Side-chain replacements in a minibinder against a YcgL domain-containing protein

Target, a bacterial YcgL domain-containing protein: MKPIKHLYLHFIDGQRLALRFPQQAEDPVEVARGIRKQLESPCLSIEVDGDLLLIPRSSIKYLQITPAPLSLPDITVVGAELID

Starting binder, 94 residues: GEEDEELVPFDDEVFAELLNVPLDKNKDMIVIVTNKDEDEEGASLIFPGALGSTSLSAILMVILLFFQFNGDSDDEGFITKDELQEIIEILRNA

A model of the two together, with the target as the first chain:
């Protein structure tokens, strides 16, 4: 069983939101088109537990993916340790 | 052509290659991997960036595609070569 991936949205106000996406998309072409439309909007729209979340993209300070993928982007600094 | 119908798995290598597109456009952004010294979650990949950056939006797109195409499935999702190329062009223009 491969590890479950988590996406963390870290907001400018110090809050964070942890997400997982358990369902594999049934139509990847339609998924890509839908995500492209969201990037044209000032808000990210995510359905979470039956609720609709509208997240202003400007409220996001940084993104985190856990676990790190086996392949990394070319510009990656490794070996950092998180501390308080 | 025949290659247009060919399926490519949306694996970690494709993910990294797609991320390189917006990262090459915005050299102010540094991607960090923390140490892998805990058994629970493993290492994290962190994308620090400026508020409202177009590169952050493009990176978010790639991340959402990766999560949505694969989900929690043991099998990776697949994408056609045509769709992959279309995504690359979107990222280049973002």
């Amino acid at each position: 069983m491969k590890p479950i991936k988590h996406l963390y949205l870290h907001f400018i106000d110090g809050q964070r939101l942890a997400l997982r996406f358990p369902q594999q998309a049934e139509d990847p072409v339609e998924v890509a088109r839908g995500i492209r439309k969201q990037l044209e909007s000032p808000c990210l729209s995510i359905e979470v537990d039956g609720d609709l979340l509208l997240i202003p993209r400007s409220s996001i300070k940084y993104l985190q993916i856990t676990p790190a993928p086996l392949s990394l982007p070319d510009i990656t600094v490794v070996g950092a340790e998180l501390i308080d | 052509g025949e290659e247009d119908e060919e399926l490519v798995p949306f694996d970690d290598e494709v993910f990294a290659e797609l991320l390189n597109v917006p990262l090459d456009k915005n050299k102010d952004m540094i991607v960090i991997v923390t140490n892998k010294d805990e058994d629970e979650e493993g290492a994290s990949l962190i994308f620090p960036g400026a508020l409202g950056s177009t590169s952050l939006s493009a990176i978010l797109m790639v991340i959402l595609l990766f999560f949505q195409f694969n989900g929690d499935s043991d099998d990776e999702g697949f994408i056609t070569k045509d769709e992959l190329q279309e995504i690359i062009e979107i990222l280049r223009n973002a």

In the starting complex, one binder strand paired with the target's strand at L63 and I65, and another with its loop from V77 to A80. The binder's first helix lay along target P69 to D74, and its second covered a largely hydrophobic face including L7, F21, I35 and L63. All structures and effects on binding were computed, not measured. Below, binder residues are given by position, labels such as L63 denote target residues, and the baseline is the best design so far.

1. The first mutant combined V to A at position 31, A to S at 43, F to Y at 66 and F to L at 69. The old side chains touched T76 (31), K5 (66), and P28 and V31 (69), while 43 bonded to the A68 backbone. Predicted affinity increased, and this became the baseline. Alanine added a backbone hydrogen bond to I75, serine and tyrosine preserved their contacts, and leucine kept only P28. Closer strand pairing may have helped, although no replacement was isolated.

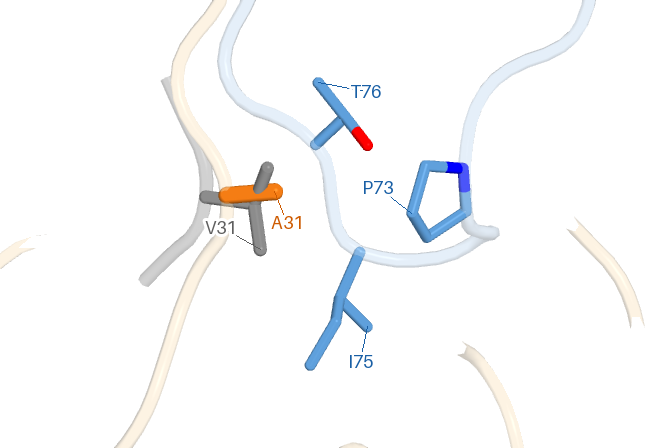
V to A at position 31 near target P73, I75 and T76, with the old side chain gray, the new one orange and target residues blue. Here and below, any dashes link polar atoms that lie close in one sampled model; a bond that most other predictions lack is treated as absent in the text.

2. V to Y at position 33, which packed against A68, L72, T76 and V78, accompanied P to G at 48, which grazed Y62. The pair was computed to be favorable and was carried forward. Tyrosine lost T76 and the backbone bonds to G79 and A80, while glycine remained peripheral, so the contacts did not explain the gain.

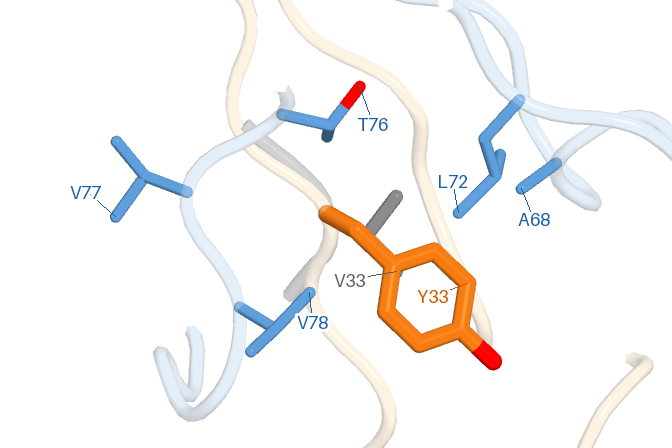
V to Y at position 33 among target A68, L72, T76 and V78.

3. The replacements were D to P at position 12, E to W at 13, I to V at 46 and Q to K at 68. Aspartate hydrogen-bonded to the L70 backbone, glutamate brushed S71, isoleucine covered Y62 and Q64, and glutamine met F21 and V31. This mutant was expected to be a much weaker binder. Valine and lysine kept their partners and tryptophan reached S71 to P73, but proline held nothing and position 15 lost I65 and P69, suggesting a displaced first helix.

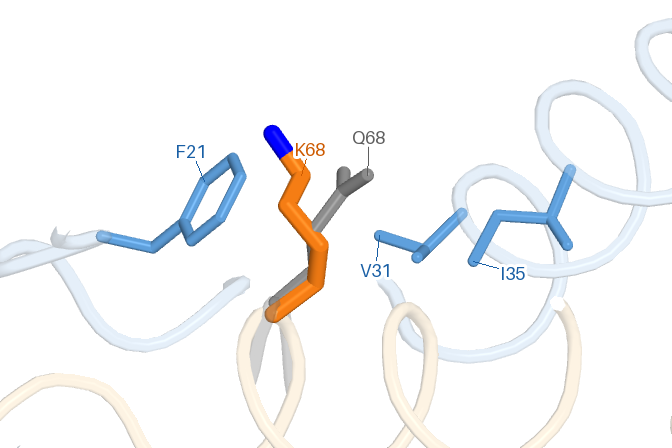
Q to K at position 68 beside target F21, V31 and I35.

4. A to F at position 31, against T76, was paired with L to H at 51, against I12 and K61. Predicted affinity decreased. Histidine traded K61 for S58, and phenylalanine reached P73 while position 23 lost it, so the ring may have crowded out an existing contact.

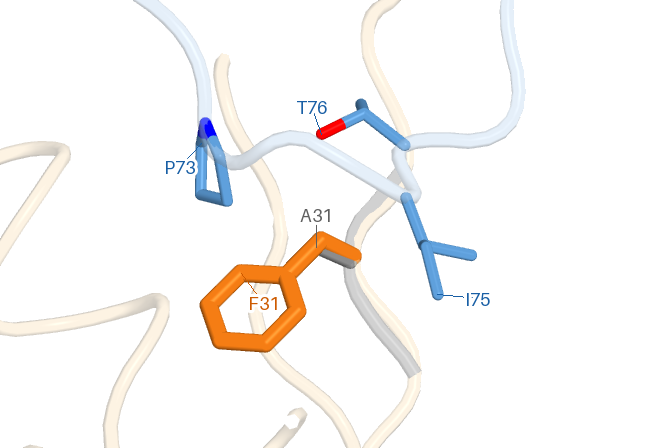
A to F at position 31 near target P73, I75 and T76.

5. This mutant carried D to E at position 12, L to M at 19, A to G at 31 and L to F at 65, where the old residues touched P69 and L70, P73, T76, and A32 and I35, respectively. The set was computed to be strongly unfavorable. Glutamate and methionine retained those contacts, phenylalanine added V31, and glycine lost T76. Glycine may have loosened the strand, but the contacts scarcely accounted for so large a drop.

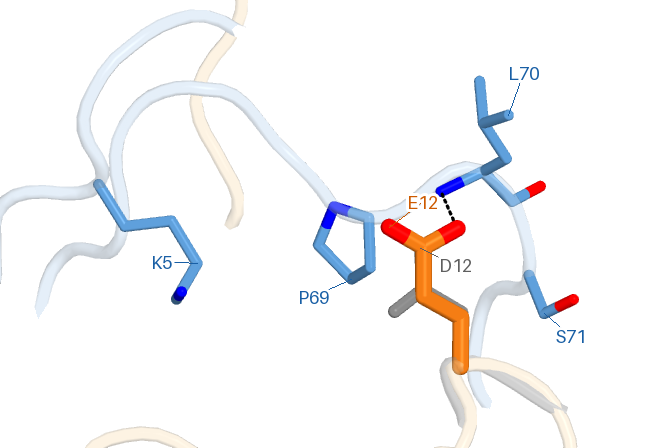
D to E at position 12 beside target P69, L70 and S71.

6. A to P at position 31, beside T76, came with M to A at 61, which lay on I35, R36 and L39. A weaker binder was predicted. Proline added P73 and kept a backbone bond to V77, while alanine only skimmed I35 and L39. Either the lost packing or proline's poor fit to a strand could have been responsible.

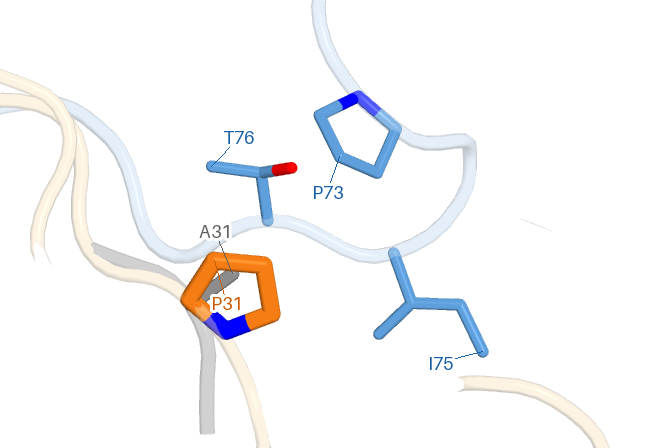
A to P at position 31 near target P73, I75 and T76.

7. The replacements were D to N at position 12, L to R at 60, G to S at 77 and F to Y at 78. Aspartate bonded to L70, leucine packed on L63, and the other two lay at the fringe, near Q24 and P28. Predicted affinity fell sharply. Asparagine lost the hydrogen bond, arginine exchanged L63 for L44, and the fringe gained nothing. Placing a charge against hydrophobic residues was probably costly.

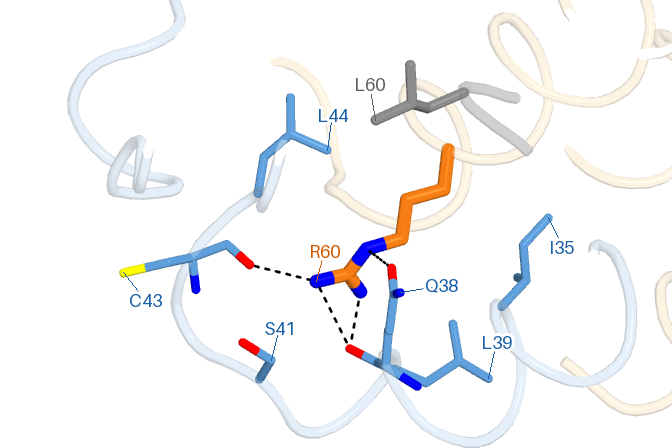
L to R at position 60 near target I35, L39 and L44, with the old binder superimposed on the new pose.

8. I to E at position 46, L to I at 56, L to W at 60 and E to T at 86 altered residues that covered Y62 and Q64 (46), touched L63 (56 and 60) and formed a salt bridge with R36 (86). The combination was computed to be highly unfavorable. The binder shifted, positions 46 and 56 lost contact, threonine met V29, and tryptophan spanned L39, L44 and L63. Its bulk may have forced the movement.

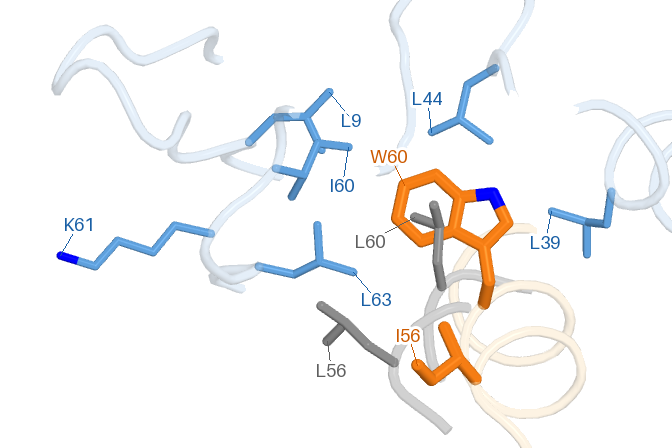
L to W at position 60 and L to I at 56 near target L39, L44 and L63.

9. Y to W at position 33 joined G to L at 71, D to E at 72 and D to Y at 75. Tyrosine contacted A68, L72 and V78, positions 71 and 75 bordered Q24, and 72 engaged I4, R20, F21 and P22. The mutant was expected to bind more weakly. Leucine and the new tyrosine packed on Q24, but tryptophan lost A68 and glutamate kept only the R20 salt bridge. The shorter aspartate may have seated this loop better.

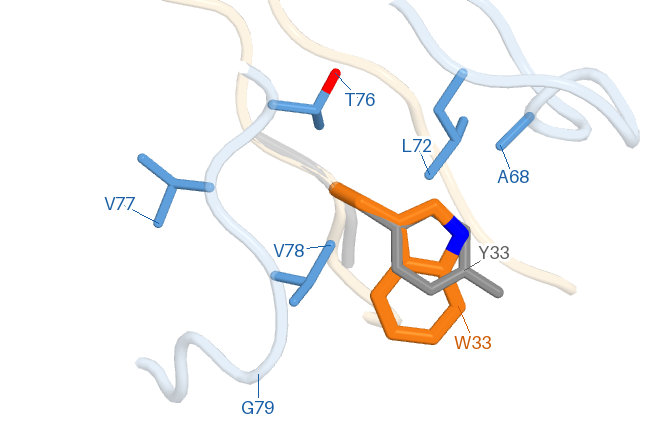
Y to W at position 33 among target A68, L72 and V78.

10. I to L at position 30, on V77, was combined with F to V at 78, which grazed P28. Predicted affinity was essentially unchanged, and the baseline stood. Both contacts persisted, suggesting that these exposed or marginal sites tolerated similar hydrophobic residues.

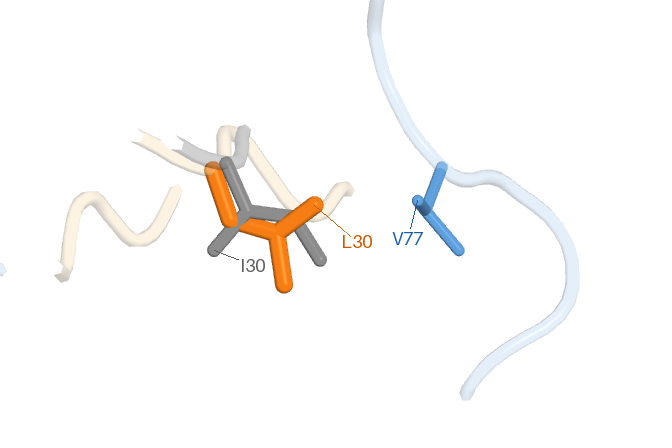
I to L at position 30 beside target V77.

11. This mutant carried N to K at position 35, M to A at 61, E to V at 83 and E to D at 89. Asparagine paired with the A80 backbone, methionine covered I35, R36 and L39, and only the first glutamate had a steady contact, A32. A stronger binder was expected, and it became the baseline. Lysine kept the backbone bond and lay near acidic E81, alanine touched I35, and valine found a nonpolar partner in V29. Credit could not be apportioned, but alanine's acceptance here suggested that proline had been the liability in mutant 6.

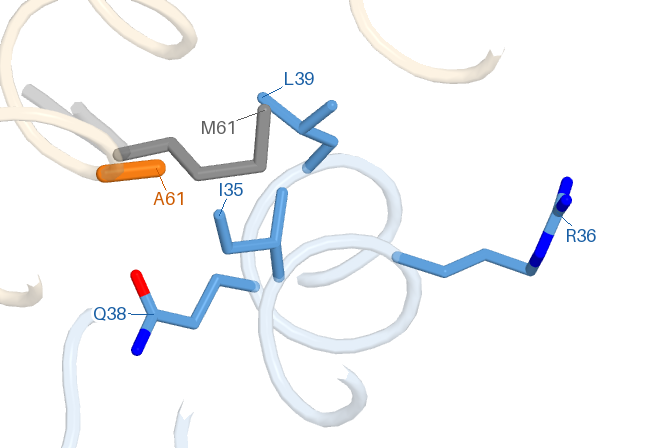
M to A at position 61 near target I35, R36 and L39.

12. The replacements were I to V at position 30, A to E at 31, L to I at 45 and F to D at 67. The first two touched V77 and T76, leucine bridged A68, P69, L72 and P73, and phenylalanine lay among K5, H6, L7, F21 and I65. Predicted affinity decreased greatly. Positions 30 and 31 lost their partners, isoleucine lost P69 and L72, and aspartate moved to I4 and F21. Carboxylates probably suited neither nonpolar site.

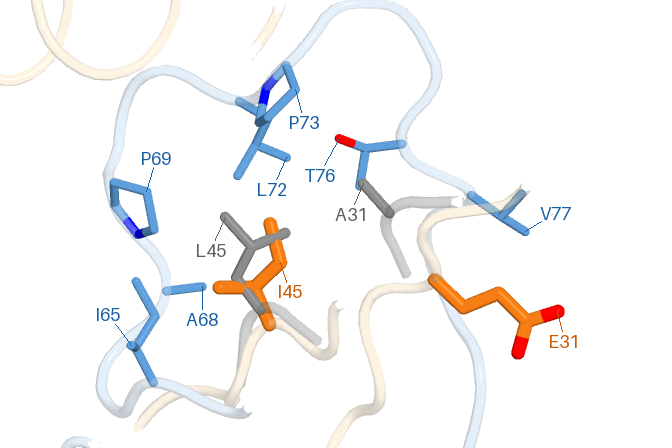
L to I at position 45 and A to E at 31 near target I65, A68, P73 and T76.

13. K to E at position 35, L to F at 45, A to F at 58 and L to D at 65 changed residues that met the A80 backbone, the A68 to P73 loop, the edge of L39, and V31, A32 and I35, respectively. Together they were computed to be very unfavorable. Glutamate kept its backbone bond and both phenylalanines added packing, but aspartate largely left the target helix. Losing that hydrophobic cover, and adding acid near E81, were plausible causes.

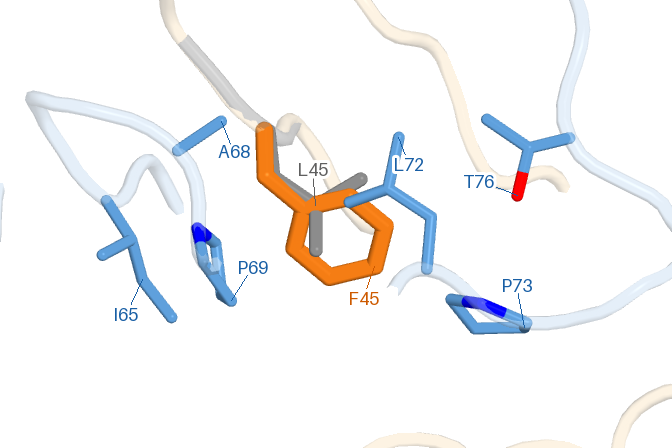
L to F at position 45 among target I65, A68, P69, L72 and P73.

14. This mutant combined K to L at position 35, Y to L at 66, F to E at 67 and D to I at 72. The old residues held A80, K5, the pocket around L7 and F21, and the R20 salt bridge, respectively. It was expected to be a far weaker binder. No reliable complex emerged, so new contacts could not be assigned. As in mutant 12, an acid had replaced the ring at 67, a likely contributor.

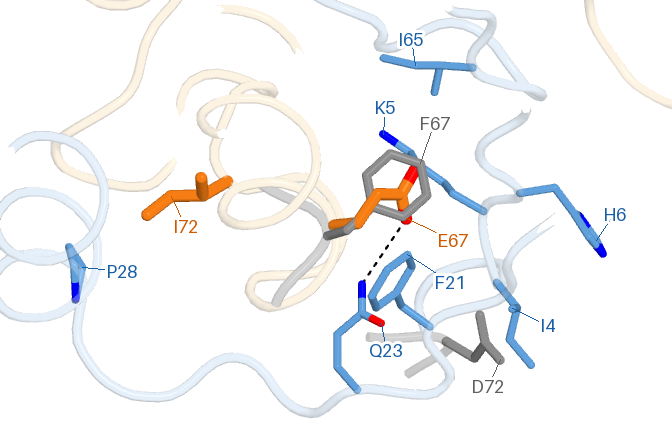
F to E at position 67 and D to I at 72 near target I4, K5, H6 and F21.

15. The replacements were E to Q at position 13, F to Y at 47, S to G at 57 and L to F at 60. Positions 47 and 60 packed on L63, whereas 13 skirted S71 and 57 skirted L39 and R57. Predicted affinity dropped steeply. Tyrosine lost its L63 packing, phenylalanine added L9 and L44, and the other two stayed marginal. Crowding at 60, a buried hydroxyl or a glycine-weakened helix could each have contributed.

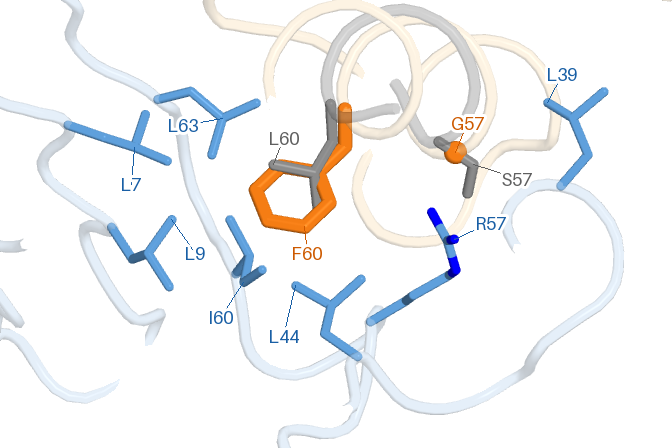
L to F at position 60 and S to G at 57 near target L9, L44, R57 and L63.

16. I to K at position 30, E to P at 40, L to F at 65 and D to E at 75 affected residues that touched V77, brushed P67, covered V31, A32 and I35, and bonded to Q24, respectively. The mutant was computed to be unfavorable. Phenylalanine and glutamate preserved their contacts, while lysine and proline made none. Uncovering V77 may have mattered, since leucine at 30 had maintained that contact without penalty.

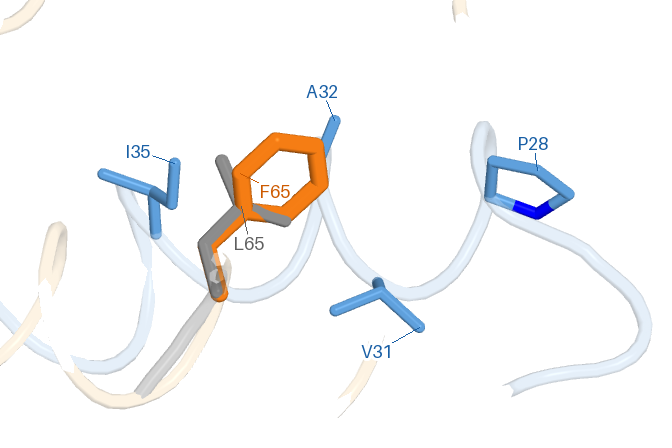
L to F at position 65 beside target V31, A32 and I35.

Mutant 11, which inherited the replacements of mutants 1 and 2, was the best design. Its interface was modelled with confidence, and it was predicted to bind much more strongly than the starting design.

Final binder: GEEDEELVPFDDEVFAELLNVPLDKNKDMIAIYTKKDEDEEGSSLIFGGALGSTSLSAILAVILLYFQLNGDSDDEGFITKDVLQEIIDILRNA

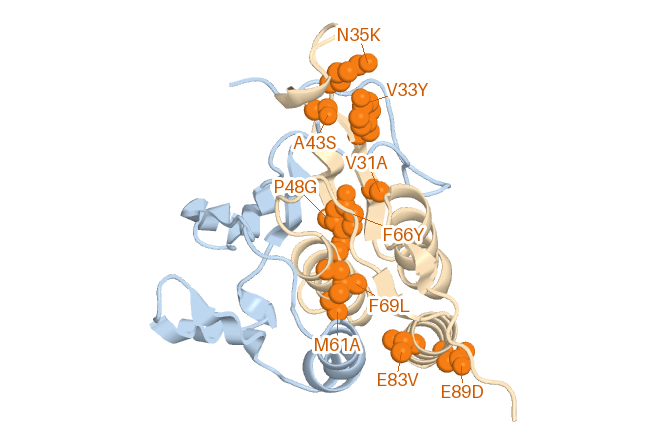
The final complex, with the target pale blue, the binder pale orange and side chains differing from the start as orange spheres.

Because every mutant combined replacements, single-site preferences remained inferences. The predictions favored backbone pairing with both the target strand (binder positions 45 and 47) and the V77 to A80 loop (31, 33 and 35). Along these segments they favored an aliphatic residue at 30, alanine at 31, tyrosine at 33, leucine at 45, isoleucine at 46 and phenylalanine at 47. The second helix was best served by leucine at 60 and 65 and phenylalanine at 67, with alanine sufficient at 61. Aspartates at 12 and 72 supplied polar anchors to L70 and R20.

The predictions disfavored charge at 30, 31, 46, 60, 65 and 67, aromatic bulk at 31, 60 and 65, and glycine or proline at 31. Larger side chains often added contacts in mutants with lower predicted affinity, so a close hydrophobic fit that preserved backbone pairing appeared more valuable than extra bulk.